Client: The target is a thioesterase from Bacillales: MQVTTEIRVRVTDLDFLGHVNNAVYMQYLECGREEWYREAGINYNQQAERGISTVVVHAGINYRKEARQGERLSIKTKPLRRGKKSFSFYQEILNEHGEIVIDATATEVCFDLRNRISVTILAEIAVHFEGLEE

The starting minibinder is: MPEIKQRVRATGRKEGDRIVFPDLPPLRLPPGGAIQLTLTYPAEEGPRKTLFVLHARAFEDSPTVRTRFGDVEFEFVYDAETLALDVSARRVR

The two are predicted to dock like this:
Amino acid sequence: MQVTTEIRVRVTDLDFLGHVNNAVYMQYLECGREEWYREAGINYNQQAERGISTVVVHAGINYRKEARQGERLSIKTKPLRRGKKSFSFYQEILNEHGEIVIDATATEVCFDLRNRISVTILAEIAVHFEGLEE
Amino acid sequence: MPEIKQRVRATGRKEGDRIVFPDLPPLRLPPGGAIQLTLTYPAEEGPRKTLFVLHARAFEDSPTVRTRFGDVEFEFVYDAETLALDVSARRVR
């Protein structure tokens, strides 16, 4: 399942040269994963009641092009692979011309907040990674 | 949110099919912590810049994390006893 998230670049997202701040791209990628979870029917309140959260343990972000104020960006988020406790997304950020601004990988785990340990992937997440097992 | 314990920038150069980072300092990744690496290195389209964030939890199931961006594959190897993190990269495809 691939999810597309639309973002408009705000003035507060820019550096002094008028380009999107590199750290802000990480926030855009997070928005894309949040939208993916929502489209997957993963309910934050139910996760909080169970004391389970998803946390990023590894990220790699490749900066290809710059974006400017007022550009509309599309963030594409899809499952990439899973292990026993970890699962990874592949993400791209595209400008209005269809050019890749960012490509990235983010690896997450399900984390038990009370016991402070990683746990087996929640079944409602794992179902979206069918055929992507390592 | 895990605490970034070290932020490092390094520049790589090609040596055969490998990319080496001679200016990369020793990396130490304590439990519960994370390292941020901003690496600039040669790739097929010219110099490429990639930001990595690695948390100690990434190595819970294996001492090795691999990730690939196009024609370059990175390998991160963690020694949980010394807390050392080794970085290597190579051209692929």

Consultant: All structures and binding outcomes here are computed by a prediction model rather than measured.

Client: What happens with leucine in place of both His55 and Arg66 in the binder? His55 hydrogen-bonds to the backbone of target Val56 and Val57, while Arg66 grazes target Arg81.

Consultant: The mutant ranks far worse, and the binder sits differently. Leu55 has no stable contact, and Leu66 only brushes target Gln27. Losing the histidine's bonds may unseat the binder, though either edit could be responsible.

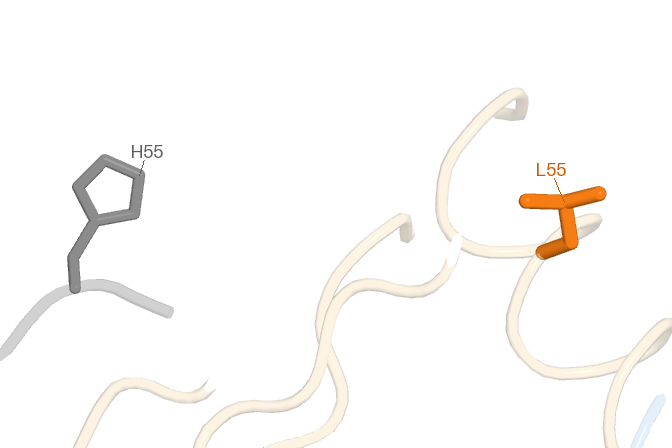
Leucine in place of His55, with the old binder overlaid on the new pose and no target residue near enough to draw; close-ups show old side chains gray, new ones orange and target residues blue. Here and below, any dashes link polar atoms that lie close in one sampled model; the description keeps to bonds found in a majority of the models.

Client: And glutamate in place of binder Asp86, which has no lasting target contact?

Consultant: The ranking hardly moves. Glu86 also stays off the target and keeps the same charge.

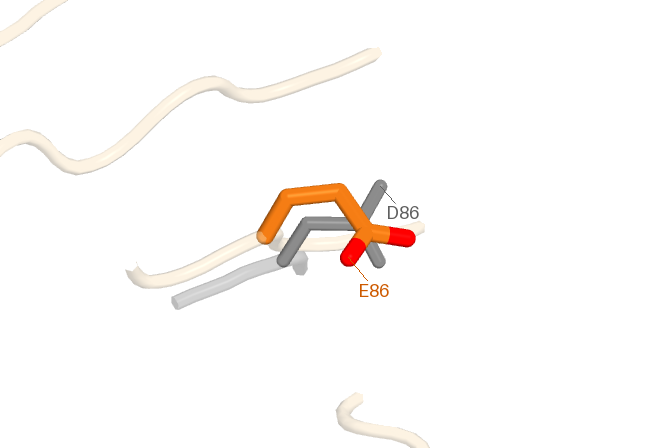
Glutamate in place of Asp86, with no target residue close enough to draw.

Client: How about phenylalanine in place of Leu54, which rests on target His58, and glutamine in place of Asp61, which skims target Lys85?

Consultant: This mutant is predicted to bind better and becomes the parent sequence. Phe54 lies against His58, and Gln61 against Lys85. An aromatic ring may suit the histidine, but the edits' contributions are not separated.

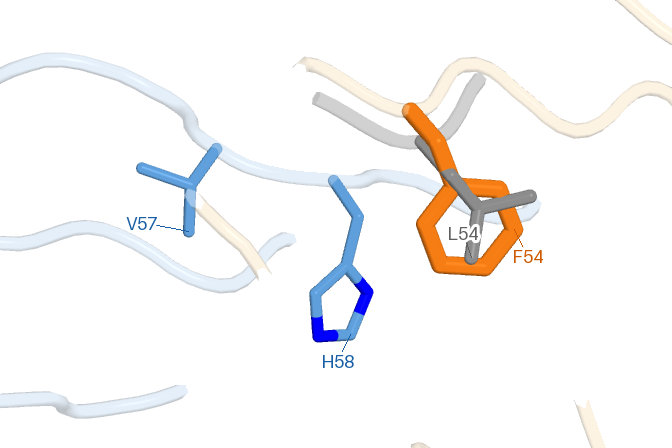
Phenylalanine in place of Leu54, with target Val57 and His58.

Client: What about histidine in place of both Tyr41 and Thr50? The tyrosine brushes target Asn62, and the threonine hydrogen-bonds to it.

Consultant: It ranks about level, so the parent sequence stays. His41 makes no firm contact, but His50 keeps the bond to Asn62, apparently standing in for threonine.

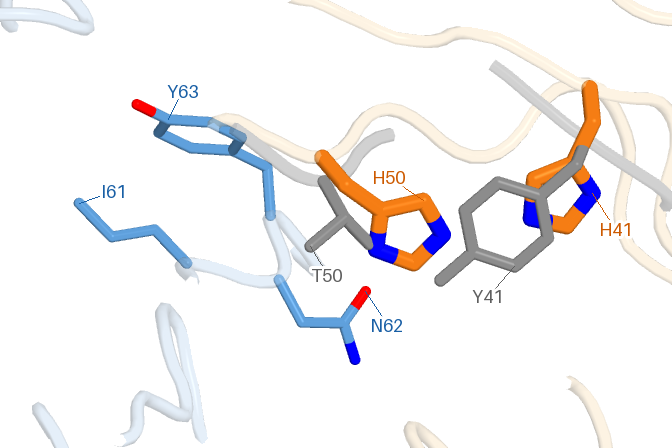
Histidines in place of Thr50 and Tyr41, with target Ile61, Asn62 and Tyr63.

Client: Suppose we put glutamate in place of Lys49, which contacts target Tyr63 and pairs with its backbone, and alanine in place of Thr50, which bonds to target Asn62?

Consultant: The pair ranks better, and both edits carry forward. Glu49 keeps the Tyr63 contacts, while Ala50 barely reaches the target. Binder Tyr41 now bonds to Asn62, and binder Val53 gains a backbone hydrogen bond to target His58, although binder Ala58 and Val65 leave that histidine. The smaller residue may let the strands settle differently, but neither edit is isolated.

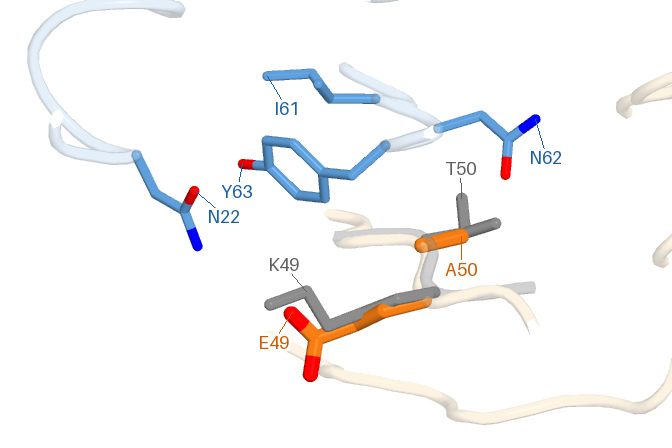
Glutamate in place of Lys49 and alanine in place of Thr50, with target Asn22, Ile61, Asn62 and Tyr63.

Client: Now valine in place of Leu51 and leucine in place of Phe69? Leu51 touches target Met26 and Tyr63 and pairs with Ile61's backbone. Phe69 covers target Gly60, Ile61, Asn62, Asp103 and Ala104.

Consultant: Predicted binding is far worse. Val51 no longer reaches Met26, and Leu69 stops packing on Ile61 and Asp103. Both side chains shrink, so poorer coverage is a plausible cause.

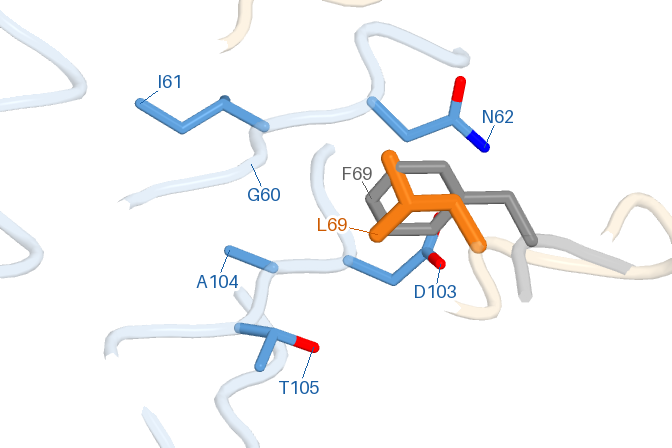
Leucine in place of Phe69, with target Gly60, Ile61, Asn62, Asp103, Ala104 and Thr105.

Client: What of aspartate in place of Gln61, which leans on target Lys85? That restores the starting residue.

Consultant: It ranks better and joins the parent sequence. Asp61 now nestles against the target's Gly83 loop, hydrogen-bonding to the backbone of Lys84, Lys85 and Ser86 and to the serine side chain. A short carboxylate is well suited to accepting bonds from clustered backbone NH groups. The earlier gain therefore more likely came from Phe54 than from glutamine.

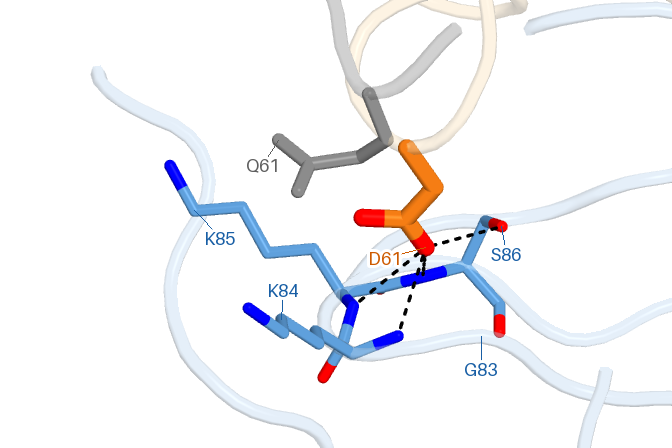
Aspartate in place of Gln61, with target Gly83, Lys84, Lys85 and Ser86.

Client: And alanine in place of Met1, which touches target Val56, with arginine in place of Glu49, which lies along target Tyr63?

Consultant: There is little change in rank. Ala1 loses its contact, and Arg49 keeps only the backbone bond to Tyr63. That the charge can be reversed suggests position 49 contributes mainly through its backbone.

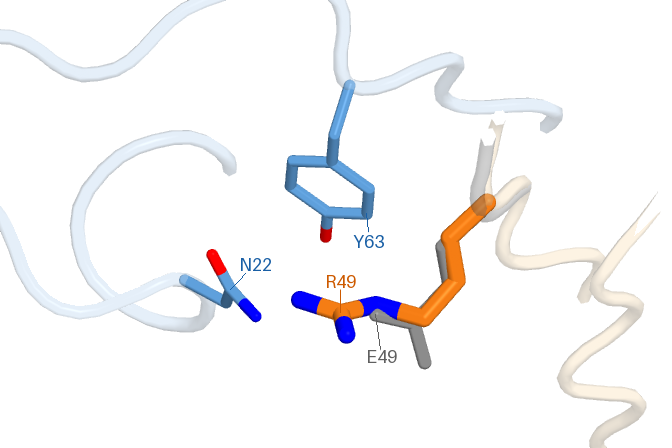
Arginine in place of Glu49, with target Asn22 and Tyr63.

Client: What does alanine in place of Val53 do? The valine's backbone bonds to target His58 and Ala59.

Consultant: It ranks much like the parent sequence. Both bonds survive, so the valine side chain appears dispensable.

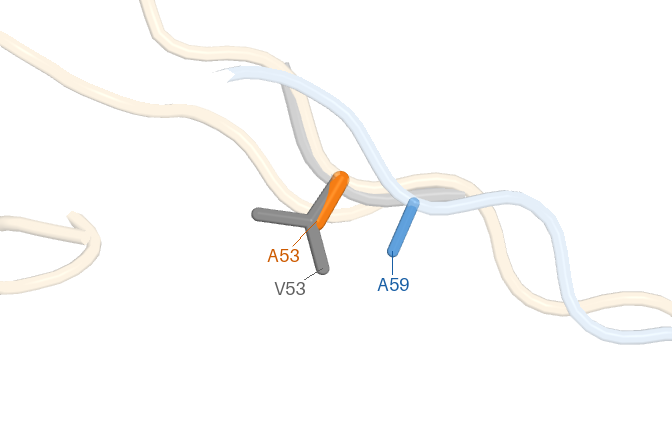
Alanine in place of Val53, with target Ala59.

Client: How does glutamine in place of Phe69 fare, where the ring spans target Gly60 to Asn62, Asp103 and Ala104?

Consultant: Far worse in the ranking. Gln69 hydrogen-bonds to Asn62 but abandons the rest of the patch, and binder Arg66 loses its backbone bond to target Arg81. One polar bond seems a poor substitute for a broad, flat ring.

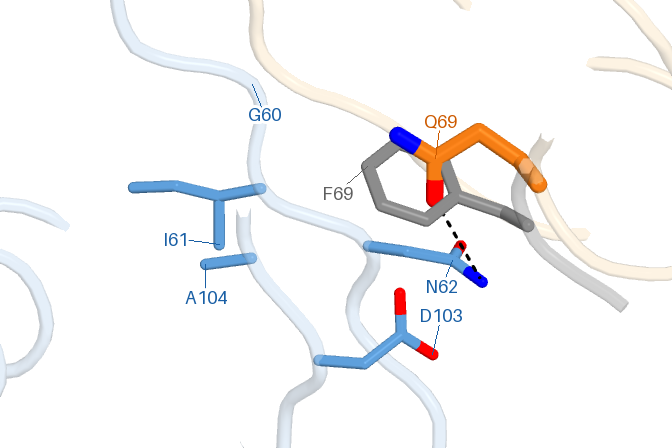
Glutamine in place of Phe69, with target Gly60, Ile61, Asn62, Asp103 and Ala104.

Client: And valine in place of Ala50, which only grazes target Ile61 and Asn62?

Consultant: The two rank about equally, so alanine stays. Val50 presses on Asn62, while binder Tyr41 loses its bond there. Such small gains and losses may cancel.

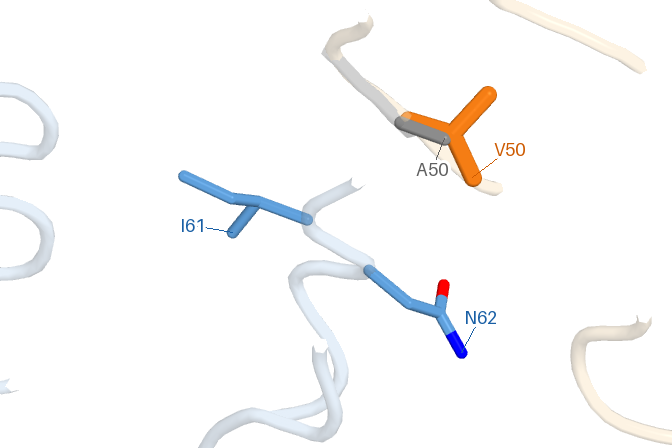
Valine in place of Ala50, with target Ile61 and Asn62.

Client: What about asparagine in place of that lightly touching Ala50, plus tryptophan in place of Leu51, which contacts target Met26 and Ile61's backbone?

Consultant: That mutant is predicted to bind worse. Asn50 meets target Asn62, and Trp51 touches Met26, Ile61 and Tyr63, but binder Tyr41, Arg48 and Phe69 each lose a contact. The bulky ring may displace its neighbors, though asparagine could share the blame.

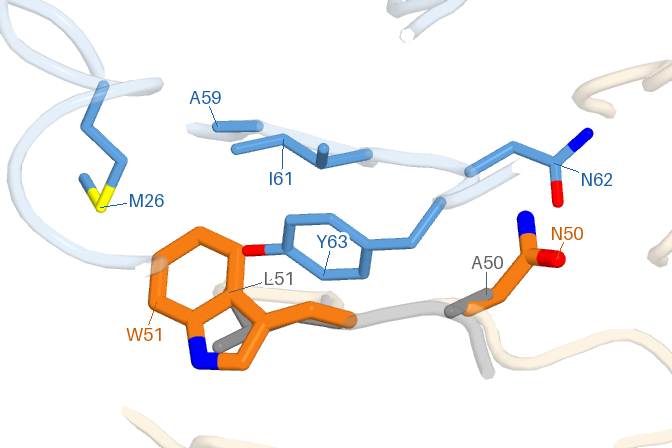
Tryptophan in place of Leu51 and asparagine in place of Ala50, with target Met26, Ala59, Ile61, Asn62 and Tyr63.

Client: Suppose isoleucine goes in place of Asp61, which bonds to target Lys84, Lys85 and Ser86?

Consultant: It ranks worse. Ile61 still touches Lys85 and Ser86, but its hydrocarbon side chain cannot accept the loop's hydrogen bonds, which probably explains the drop.

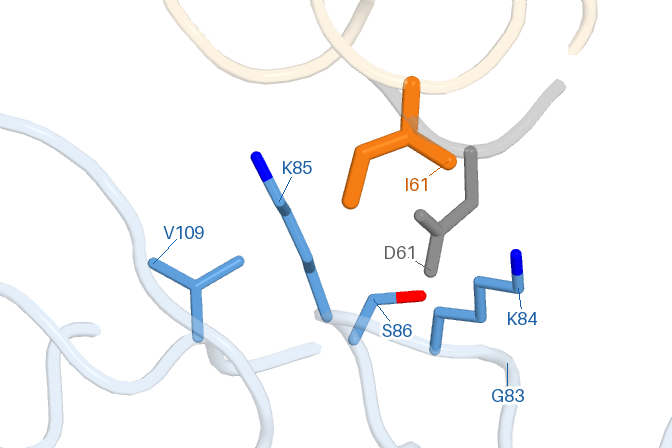
Isoleucine in place of Asp61, with target Gly83 to Ser86 and Val109.

Client: And glutamate in place of Arg48, which sits against the like-charged target Arg64, with histidine in place of Glu60, which bonds to target Ser118?

Consultant: Binding is predicted to be worse. Glu48 bonds to target Asn62 instead of meeting Arg64, and His60 scarcely reaches Ser118. Those lost contacts may outweigh any relief from charge repulsion.

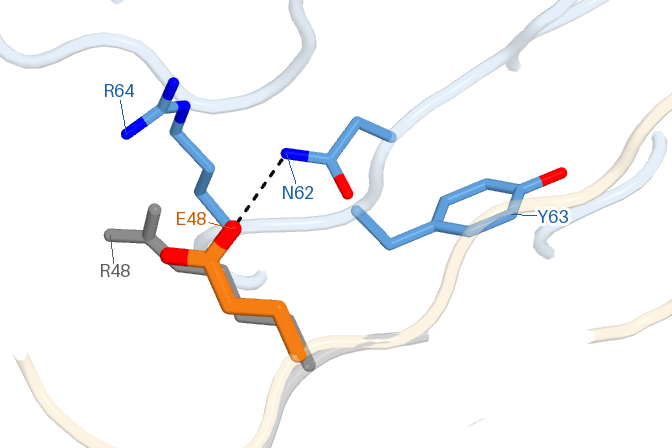
Glutamate in place of Arg48, with target Asn62, Tyr63 and Arg64.

Client: What about leucine in place of Tyr41, which bonds to target Asn62, and histidine in place of Arg57? The arginine rests on target Val57 and Phe111 and bonds to Arg116's backbone.

Consultant: The mutant ranks worse, despite a new salt bridge from binder Glu60 to target Lys85. Leu41 leaves the target, and His57 keeps the packing but misses Arg116. Since the Tyr41 bond disappeared harmlessly with Val50, I suspect arginine's reach matters more.

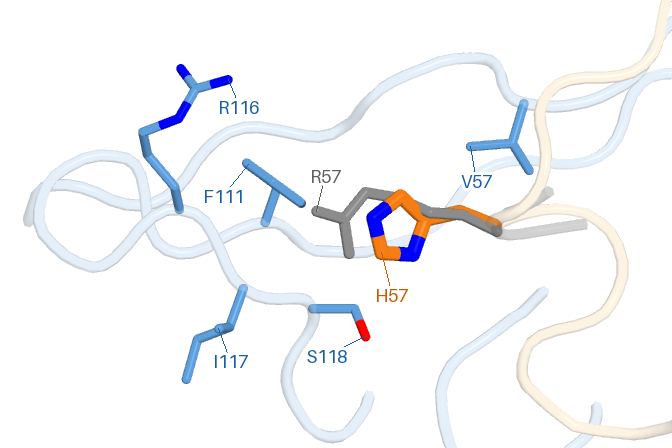
Histidine in place of Arg57, with target Val57, Phe111, Arg116, Ile117 and Ser118.

Client: How about tyrosine in place of both Phe52, which lies on target Gly60, and Asp61, which bonds to the target's Lys84 to Ser86 loop?

Consultant: Together they rank far worse. Tyr52 stays on Gly60. Tyr61 bonds to Lys85 and touches target Ser118, but the cluster of loop bonds is gone, perhaps because the ring is too large to fit there.

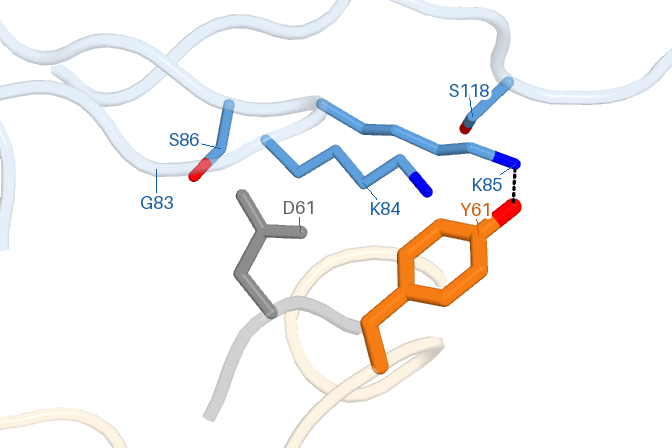
Tyrosine in place of Asp61, with target Gly83 to Ser86 and Ser118.

Client: And tyrosine in place of Phe52 alone, over target Gly60?

Consultant: It ranks worse, though less severely, suggesting that both edits hurt the previous mutant. Tyr52 keeps Gly60 and adds target His58, so the contacts do not explain the loss. The hydroxyl may be costly to bury.

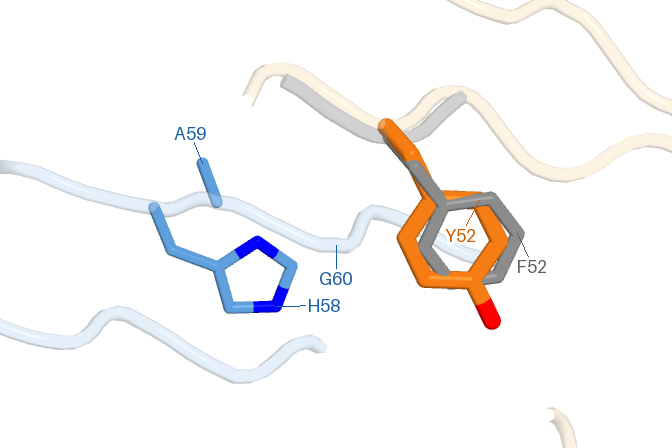
Tyrosine in place of Phe52, with target His58, Ala59 and Gly60.

Client: What about arginine in place of Met1, which touches target Val56, and leucine in place of Lys14, which has no regular target contact?

Consultant: The rank is essentially unchanged, and neither edit is kept. Neither new residue holds onto the target, again suggesting that Met1's contact matters little.

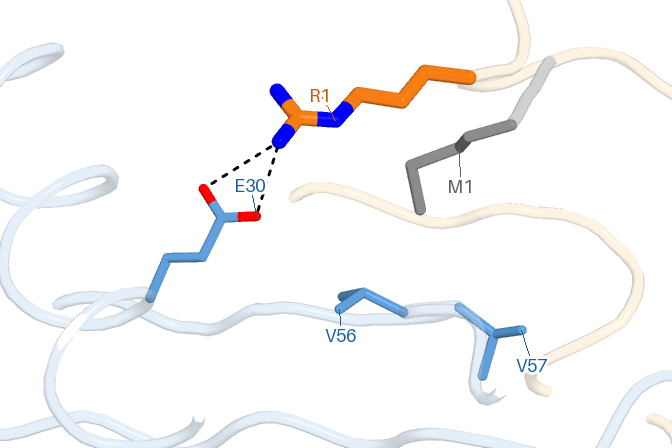
Arginine in place of Met1, with target Glu30, Val56 and Val57.

Client: Which design is best overall?

Consultant: The parent sequence with Glu49, Ala50 and Phe54, and with Asp61 restored. It ranks far better than the start, with a confidently predicted interface: MPEIKQRVRATGRKEGDRIVFPDLPPLRLPPGGAIQLTLTYPAEEGPREALFVFHARAFEDSPTVRTRFGDVEFEFVYDAETLALDVSARRVR

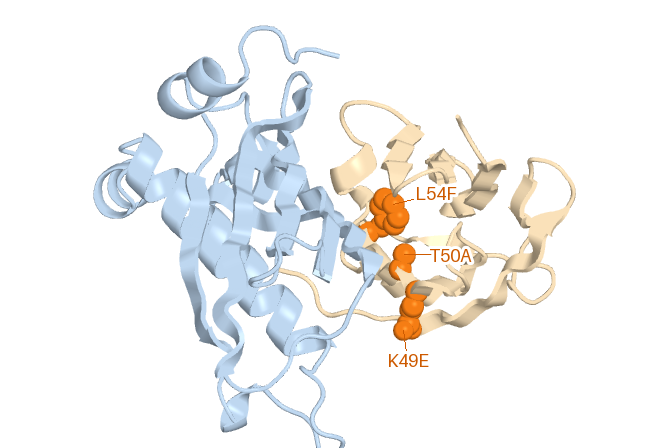
The final complex, with the target pale blue, the binder pale orange and side chains that differ from the start as orange spheres.

Client: What does this target want from a binder?

Consultant: The predictions favor a strand whose backbone, at binder positions 49, 51, 53 and 55, pairs with the target's strand from Val57 to Tyr63. They favor phenylalanines at 52 and 69 over target Gly60 and its neighbors, and probably at 54 against target His58. Binder position 61 does best with aspartate, bonding into the target's Lys84 to Ser86 loop.

Evidence from paired edits also supports keeping binder Arg48, Leu51, His55, Arg57 and Glu60. Positions 1, 14, 49, 53 and 86 look tolerant, and 50 accepts alanine or valine. Avoid a smaller or polar residue at 69, a hydroxyl on the ring at 52, and hydrophobic or bulky replacements for Asp61.